The target is a (2Fe-2S) ferredoxin domain-containing protein from Bacillota.

Target sequence: MVVQVCVGSSCHLKGSEKIVELLQKYVAEGHYEDDVVLTGSFCTGRCNRLGVTVAVDDEAVTGVTEENFKEFWNDKVLKKLAKNEL

Starting antibody Fv, with VH and VL each numbered sequentially: VH: EVQLVQSGAEVKKPGESLKISCKGSGYTFTGYYIGWVRQMPGKGLEWMGIIAVEVSLARYSPSFQGQVTISADKSISTAYLQWSSLKASDTAMYYCARKPGGRRGPHHFDYWGQGTLVTVSS VL: QSVLTQPPSVSGAPGQRVTISCTGSSSNIGAGDNVHWYQQLPGTAPKLLIYGNNKRASGVPDRFSGSKSGTSASLAITGLQSEDEADYYCQSRDEKTKQHVFGGGTKLTVL

All structures here are predicted, and every effect on binding is computed from them rather than measured.

## Variant 1: VH K99R

VH Lys99, in CDR-H3, hydrogen-bonds to the backbone of target Glu85. Swapping it for arginine is predicted to improve binding, and this variant becomes the template for further swaps.

Arginine keeps the backbone bond, while VH Tyr33 and Gly102 lose their hydrogen bonds to the same glutamate. A guanidinium group may suit the backbone carbonyl better than an amine does, but the contacts alone do not explain the gain.

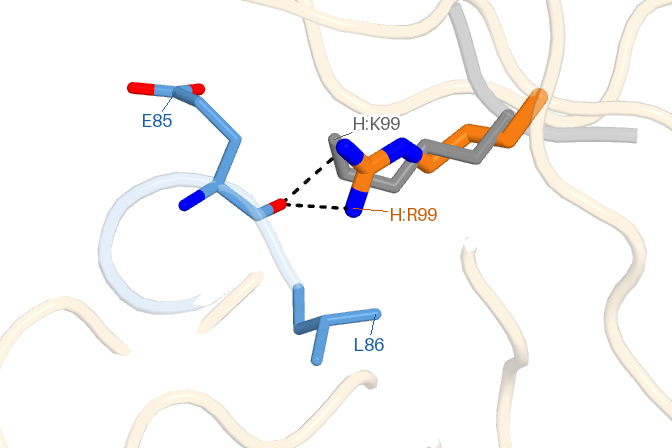
VH K99R beside target Glu85 and Leu86, with the old side chain gray, the new one orange and target residues blue. In every panel, a dashed line is a polar contact in that particular model; the description keeps to bonds found in a majority of the models.

## Variant 2: VH R99G and R103K

Both swaps fall in CDR-H3, where VH Arg99 bonds to the backbone of target Glu85 and VH Arg103 rests against target Asp35. The variant scores far below the template.

No reliable binding mode emerges. Glycine cannot replace arginine's side-chain hydrogen bond, a plausible cause, though the lysine may also contribute.

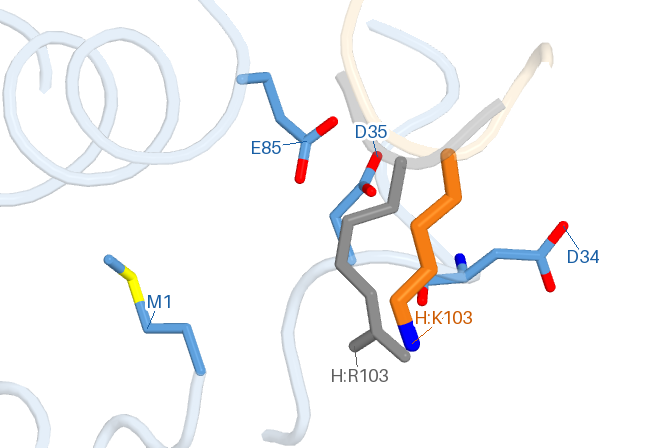
VH R103K, laid onto the earlier design's pose, near target Asp34, Asp35 and Glu85.

## Variant 3: VH Y33Q and L57W

VH Tyr33 in CDR-H1 lies against target Glu85 and Leu86, and VH Leu57 in CDR-H2 meets target Ala82, Lys83 and Leu86. Replacing them with glutamine and tryptophan is predicted to impair binding severely.

The complex is too uncertain to interpret. Losing a ring at one position or adding bulk at the other could spoil the fit around the target's C-terminus.

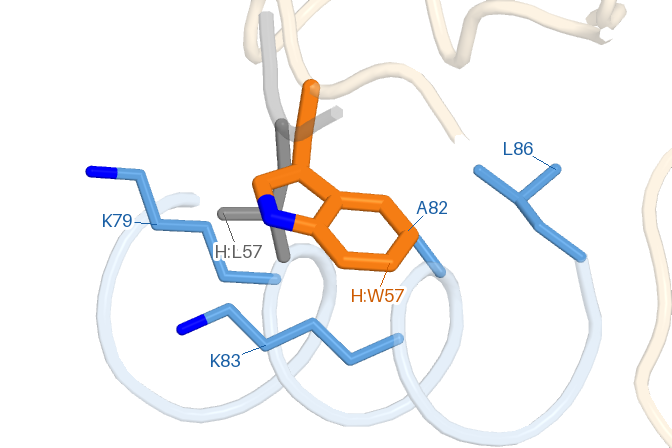
VH L57W with target Lys79, Ala82, Lys83 and Leu86.

## Variant 4: VH L57F and R104N

Phenylalanine replaces VH Leu57, which touches target Ala82, Lys83 and Leu86, and asparagine replaces VH Arg104, a CDR-H3 residue that grazes target Gly30. The pair comes out far behind in the prediction.

The antibody cannot be placed with confidence. A rigid ring may fit poorly where leucine meets the end of the target's helix, but neither swap is tested alone.

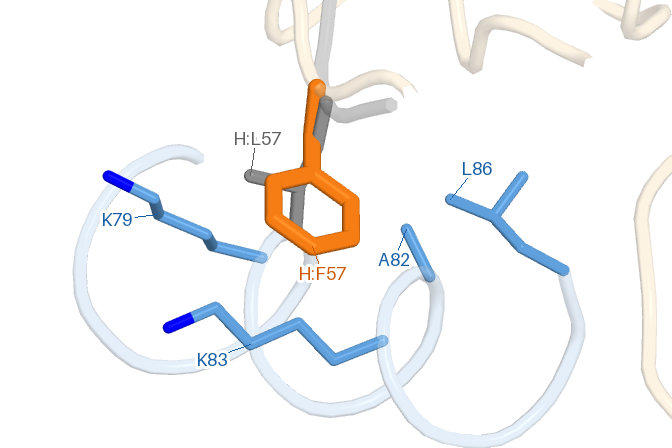
VH L57F with target Lys79, Ala82, Lys83 and Leu86.

## Variant 5: VH R99H and VL H100N

VH Arg99 holds the backbone of target Glu85, whereas VL His100 in CDR-L3 only brushes target Leu86. Together, the swaps are predicted to diminish binding sharply.

There is no dependable pose to inspect. Histidine is shorter than arginine and mostly neutral, so it may miss the backbone, although the VL swap could share the blame.

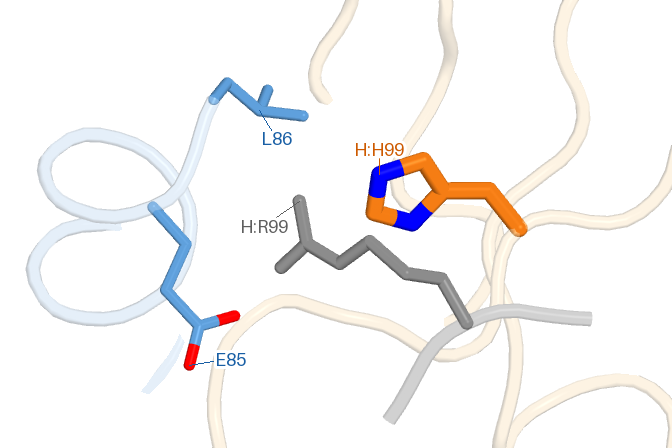
VH R99H near target Glu85 and Leu86.

## Variant 6: VH Y33P and L57D

Proline takes the place of VH Tyr33, which covers target Glu85 and Leu86, and aspartate that of VH Leu57, which spans target Ala82, Lys83 and Leu86. This variant scores below the template.

The pose shifts. Proline retains the tyrosine's partners, but aspartate reaches only target Leu86, and VH Glu54 and Val55 leave the target helix around Leu78. New contacts from VH Gly31 and Ala52 apparently fail to repay the lost nonpolar packing.

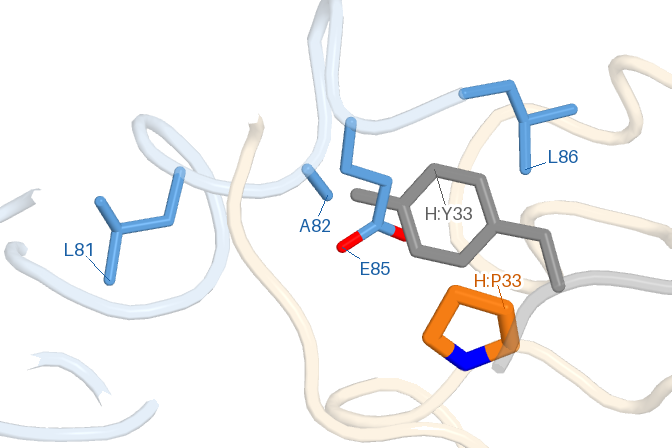
VH Y33P with target Leu81, Ala82, Glu85 and Leu86.

## Variant 7: VH Y33L

VH Tyr33, the ring against target Glu85 and Leu86, now changes alone, to leucine. The swap is predicted to impair binding.

Leucine touches only target Leu86. The VH Gly102 backbone regains its bond to target Glu85, while VL Arg93 loses one to the backbone of target Asn84. Hydrophobicity alone seems insufficient here, perhaps because a broad ring covers more of the target's tail.

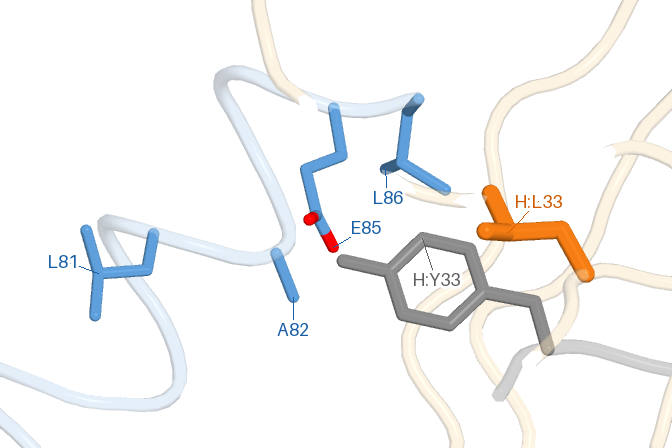
VH Y33L with target Leu81, Ala82, Glu85 and Leu86.

## Variant 8: VH A58Q and G102Y

Two small residues grow: VH Ala58 in CDR-H2, which skims target Leu86, and VH Gly102 in CDR-H3, in faint contact with target Asp35 and Glu85. The variant comes out ahead in the prediction, and both swaps enter the template.

VH Gln58 stays peripheral, but VH Tyr102 settles against target Tyr32, Leu78 and Ala82. VH Glu54 gains a salt bridge to target Lys70 and a hydrogen bond to target Asn74, which VH Val55 now also touches. Covering nonpolar surface with the new ring is a likely benefit, though the swaps' shares cannot be separated.

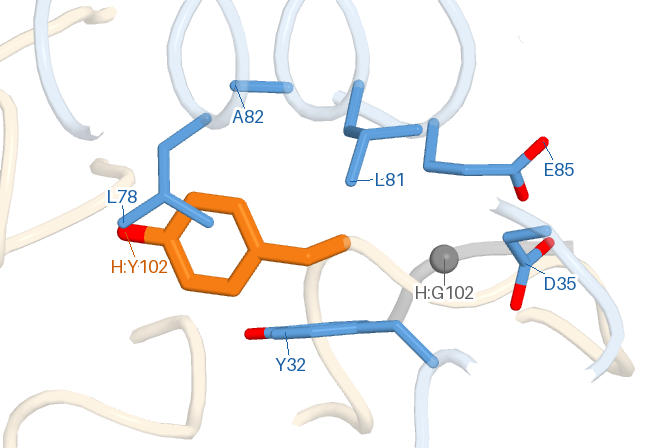
VH G102Y among target Tyr32, Asp35, Leu78, Leu81, Ala82 and Glu85.

## Variant 9: VH G105H

Histidine replaces VH Gly105, a CDR-H3 residue that scarcely meets target Glu85. The result scores below the template.

Histidine finds no lasting partner. VH Tyr33 and Tyr102 both lose target Ala82, and VH Arg104 loses its bond to the backbone of target Asp34. Glycine may permit a loop shape that positions these other residues.

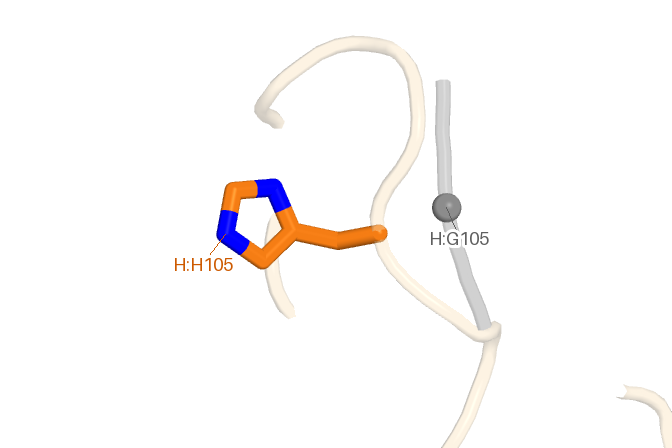
VH G105H, with the old binder laid onto the new pose and no target residue close enough to draw.

## Variant 10: VH T30F and VL Q99R

Neither VH Thr30 in CDR-H1 nor VL Gln99 in CDR-L3 touches the target consistently. With phenylalanine and arginine in their places, the variant falls far behind in the prediction.

The new side chains do not engage the target either. VH Tyr102 trades target Leu78 and Ala82 for a hydrogen bond to target Asp35, and VH Arg103 leaves target His31. VH Arg99 adds polar bonds to target Glu85 and Leu86. The harm appears indirect and could stem from either swap or their combination.

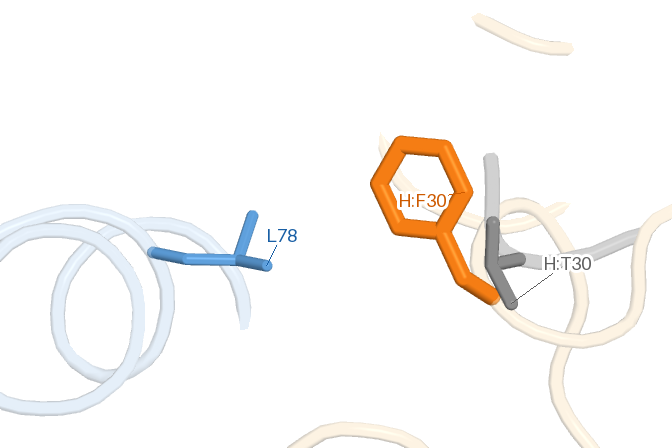
VH T30F with target Leu78.

## Variant 11: VL R93L

VL Arg93 in CDR-L3 hydrogen-bonds to the backbone of target Asn84 and Leu86 and lies along target Glu85. Leucine here is predicted to diminish binding greatly.

Its side chain cannot donate hydrogen bonds and makes no stable contact. VH Arg99 exchanges its backbone bond to target Glu85 for a salt bridge, VH Tyr33 loses target Ala82, and VH Tyr102 loses target Leu78. The VL arginine probably anchors the tail in a way that supports packing elsewhere.

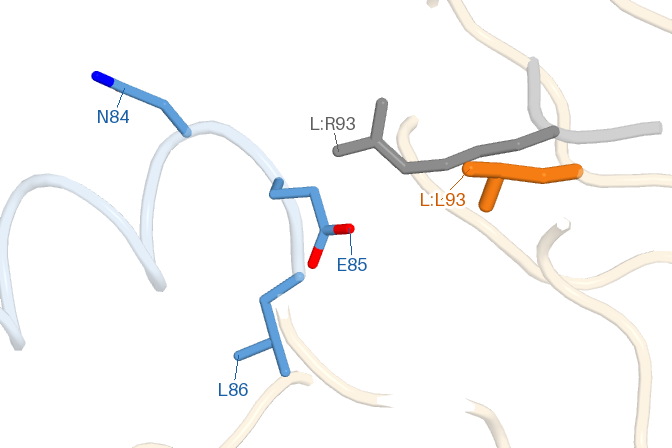
VL R93L beside target Asn84, Glu85 and Leu86.

## Variant 12: VH L57W and R59F

Aromatic residues replace VH Leu57, which contacts target Ala82, Lys83 and Leu86, and its CDR-H2 neighbor VH Arg59, which leans on target Leu86 and bonds to its backbone. The variant scores far below the template.

The prediction yields no trustworthy arrangement. Crowding by tryptophan and loss of the arginine's hydrogen bond are both reasonable suspects.

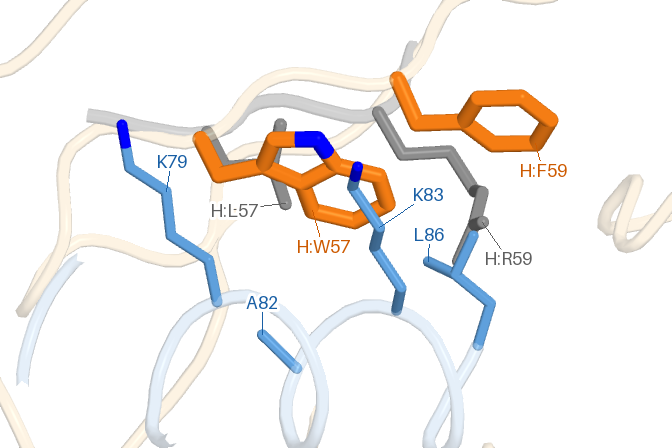
VH L57W and R59F with target Lys79, Ala82, Lys83 and Leu86.

## Variant 13: VH Y33N and R103I

In the template, VH Tyr33 sits against target Ala82, Glu85 and Leu86, and VH Arg103 against target His31 and Tyr32. Swapping them for asparagine and isoleucine is predicted to impair binding heavily.

Asparagine keeps only a glancing contact with target Leu86, while isoleucine meets target Tyr32, Leu81 and Glu85. VH Tyr102 loses target Tyr32, and the VH Arg104 backbone releases target Asp35. The missing ring, a rearranged CDR-H3 or both may be responsible.

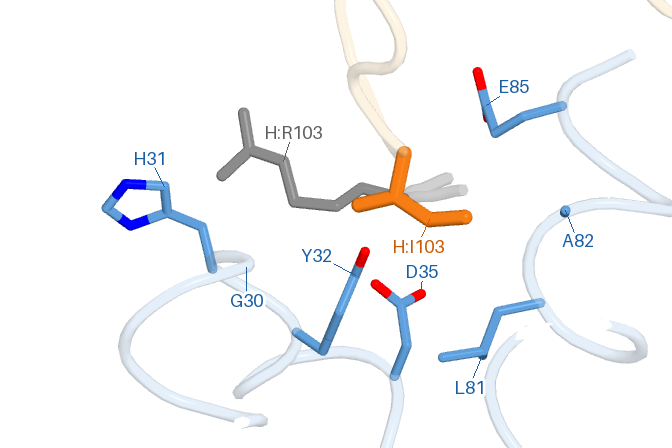
VH R103I with target residues including His31, Tyr32, Leu81 and Glu85.

## Variant 14: VH R104K

VH Arg104 bonds to the backbone of target Asp34 and engages target Asp35 through packing, a salt bridge and its own backbone. With lysine here, the variant scores about level with the template, which keeps arginine.

Only the bond from the binder's backbone to target Asp35 survives. The arginine's side-chain contacts therefore seem to add little, as is common for charged pairs that compete with water.

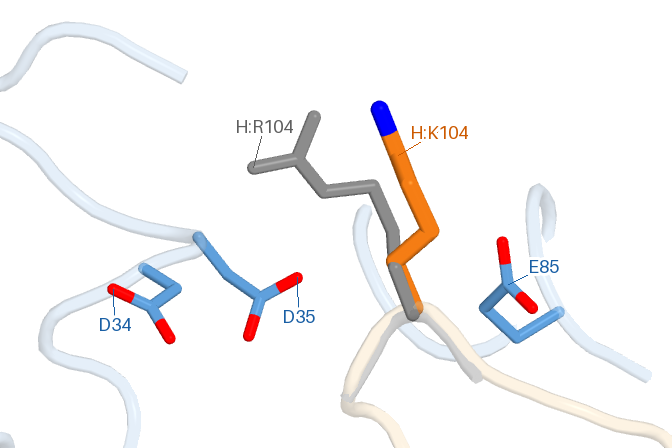
VH R104K near target Asp34, Asp35 and Glu85.

## Variant 15: VH Y102G and VL R93Y

VH Tyr102, nestled against target Tyr32, Leu78 and Ala82, reverts to glycine. VL Arg93, bonded to the backbone of target Asn84 and Leu86, becomes tyrosine. In the prediction, this variant comes out far behind.

Glycine hardly reaches target Asp35 and Glu85, and VH Arg103 and Arg104 lose contacts too. VL Tyr93 touches target Leu86 and bonds to its backbone, but misses target Asn84. Reduced nonpolar packing and a looser hold on the tail may both contribute.

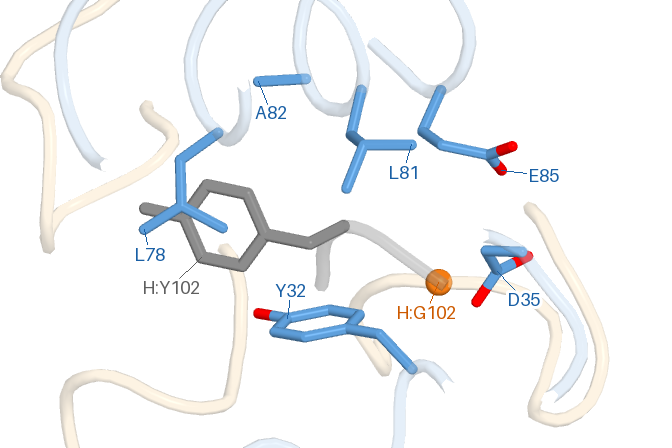
VH Y102G among target Tyr32, Asp35, Leu78, Leu81, Ala82 and Glu85.

## Variant 16: VH T30F and R104N

VH Thr30, which has no regular target partner, becomes phenylalanine, and VH Arg104, which engages target Asp34 and Asp35, becomes asparagine. The combination is predicted to boost binding, and the template takes both swaps.

VH Phe30 now nests among target Tyr26, Gly30, Tyr32, Trp73 and Leu78, and its backbone bonds to target Tyr32. VH Asn104 touches and hydrogen-bonds to target Asp34. VH Thr28 and Tyr32 pick up target Glu29 and His31, respectively, while VH Tyr102 leaves target Leu78 and Ala82.

Burying a ring in this aromatic patch plausibly helps. Yet the same phenylalanine finds no partner in variant 10, so its value seems to depend on the accompanying swap.

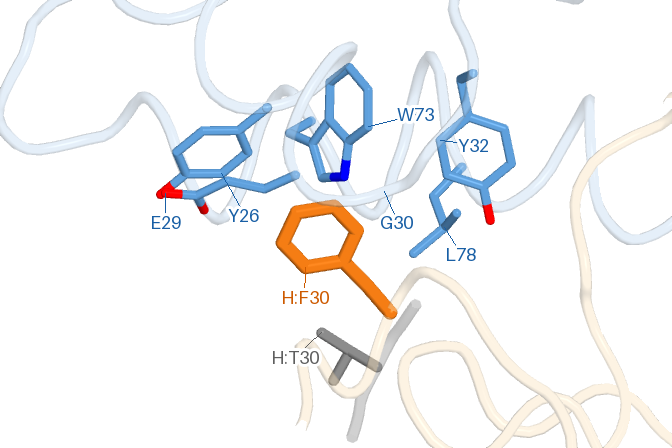
VH T30F, with the old binder laid onto the new pose, among target Tyr26, Glu29, Gly30, Tyr32, Trp73 and Leu78.

## Variant 17: VH R99L

Leucine replaces VH Arg99, still hydrogen-bonded to the backbone of target Glu85. This single swap scores far below the template.

No convincing complex is predicted. Since lysine and arginine both make the backbone bond, while variants with glycine, histidine or leucine lack a clear pose, the position probably needs a long, positively charged donor.

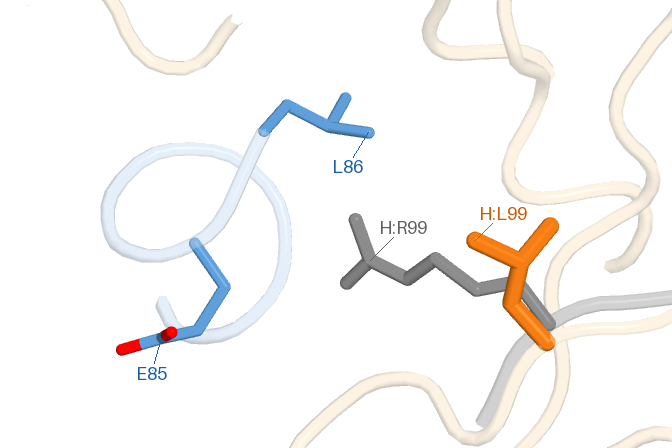
VH R99L near target Glu85 and Leu86.

## Variant 18: VH F30T and Y102G

Two rings revert to their starting residues: VH Phe30, in the patch around target Tyr26 and Trp73, and VH Tyr102, now against target His31 and Tyr32. The double swap is predicted to diminish binding steeply.

Threonine makes no persistent contact, and the glycine backbone bonds to target Glu85. VH Thr28 and Tyr32 lose their packing, while VH Arg59 and VL Arg93 gain bonds to the target backbone. Such polar gains appear to be a poor substitute for the rings.

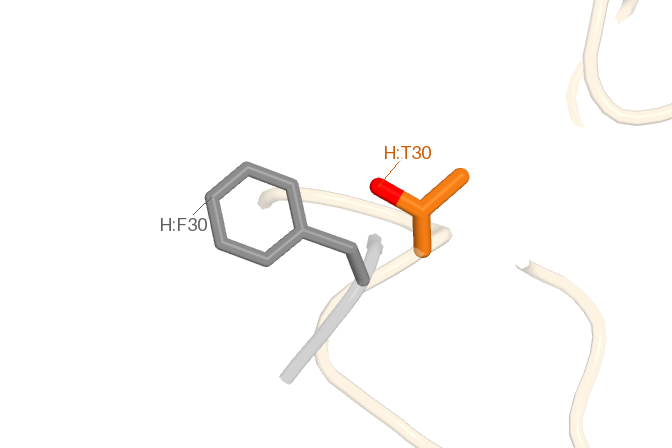
VH F30T, with the old binder laid onto the new pose and no target residue near enough to draw.

## The resulting design

Variant 16 is the best overall, carrying VH T30F, A58Q, K99R, G102Y and R104N with VL unchanged. It scores far above the starting design, and its interface is predicted with moderate confidence.

Final sequence: VH: EVQLVQSGAEVKKPGESLKISCKGSGYTFFGYYIGWVRQMPGKGLEWMGIIAVEVSLQRYSPSFQGQVTISADKSISTAYLQWSSLKASDTAMYYCARRPGYRNGPHHFDYWGQGTLVTVSS VL: QSVLTQPPSVSGAPGQRVTISCTGSSSNIGAGDNVHWYQQLPGTAPKLLIYGNNKRASGVPDRFSGSKSGTSASLAITGLQSEDEADYYCQSRDEKTKQHVFGGGTKLTVL

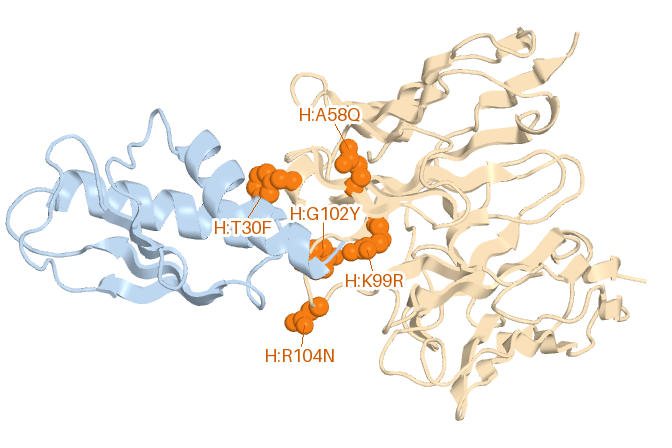
The final complex, with the target pale blue, the binder pale orange and side chains that differ from the start as orange spheres.

## What this target wants from a binder

The predictions favor long, positively charged donors aimed at the backbone of the target's C-terminal Glu85 and Leu86. Arginine serves best among the residues tried at VH 99 and VL 93, and leucine at either is very costly. VH Arg59 makes a similar bond, though its importance is not isolated.

They also favor aromatic packing. VH Tyr33 covers target Ala82, Glu85 and Leu86, and outperforms leucine. VH Phe30 occupies the patch formed by target Tyr26, Tyr32, Trp73 and Leu78, with VH Tyr102 against target His31 and Tyr32. The evidence for those last two rings comes only from paired swaps.

Elsewhere, the predictions support keeping glycine at VH 105 and, more tentatively, leucine at VH 57, where every variant with an aromatic or acidic residue falls behind but also carries another swap. VH 104 is more forgiving, accepting arginine, lysine or, alongside VH Phe30, asparagine. The changes to avoid are those that release the target's tail or trade nonpolar packing for extra salt bridges and hydrogen bonds.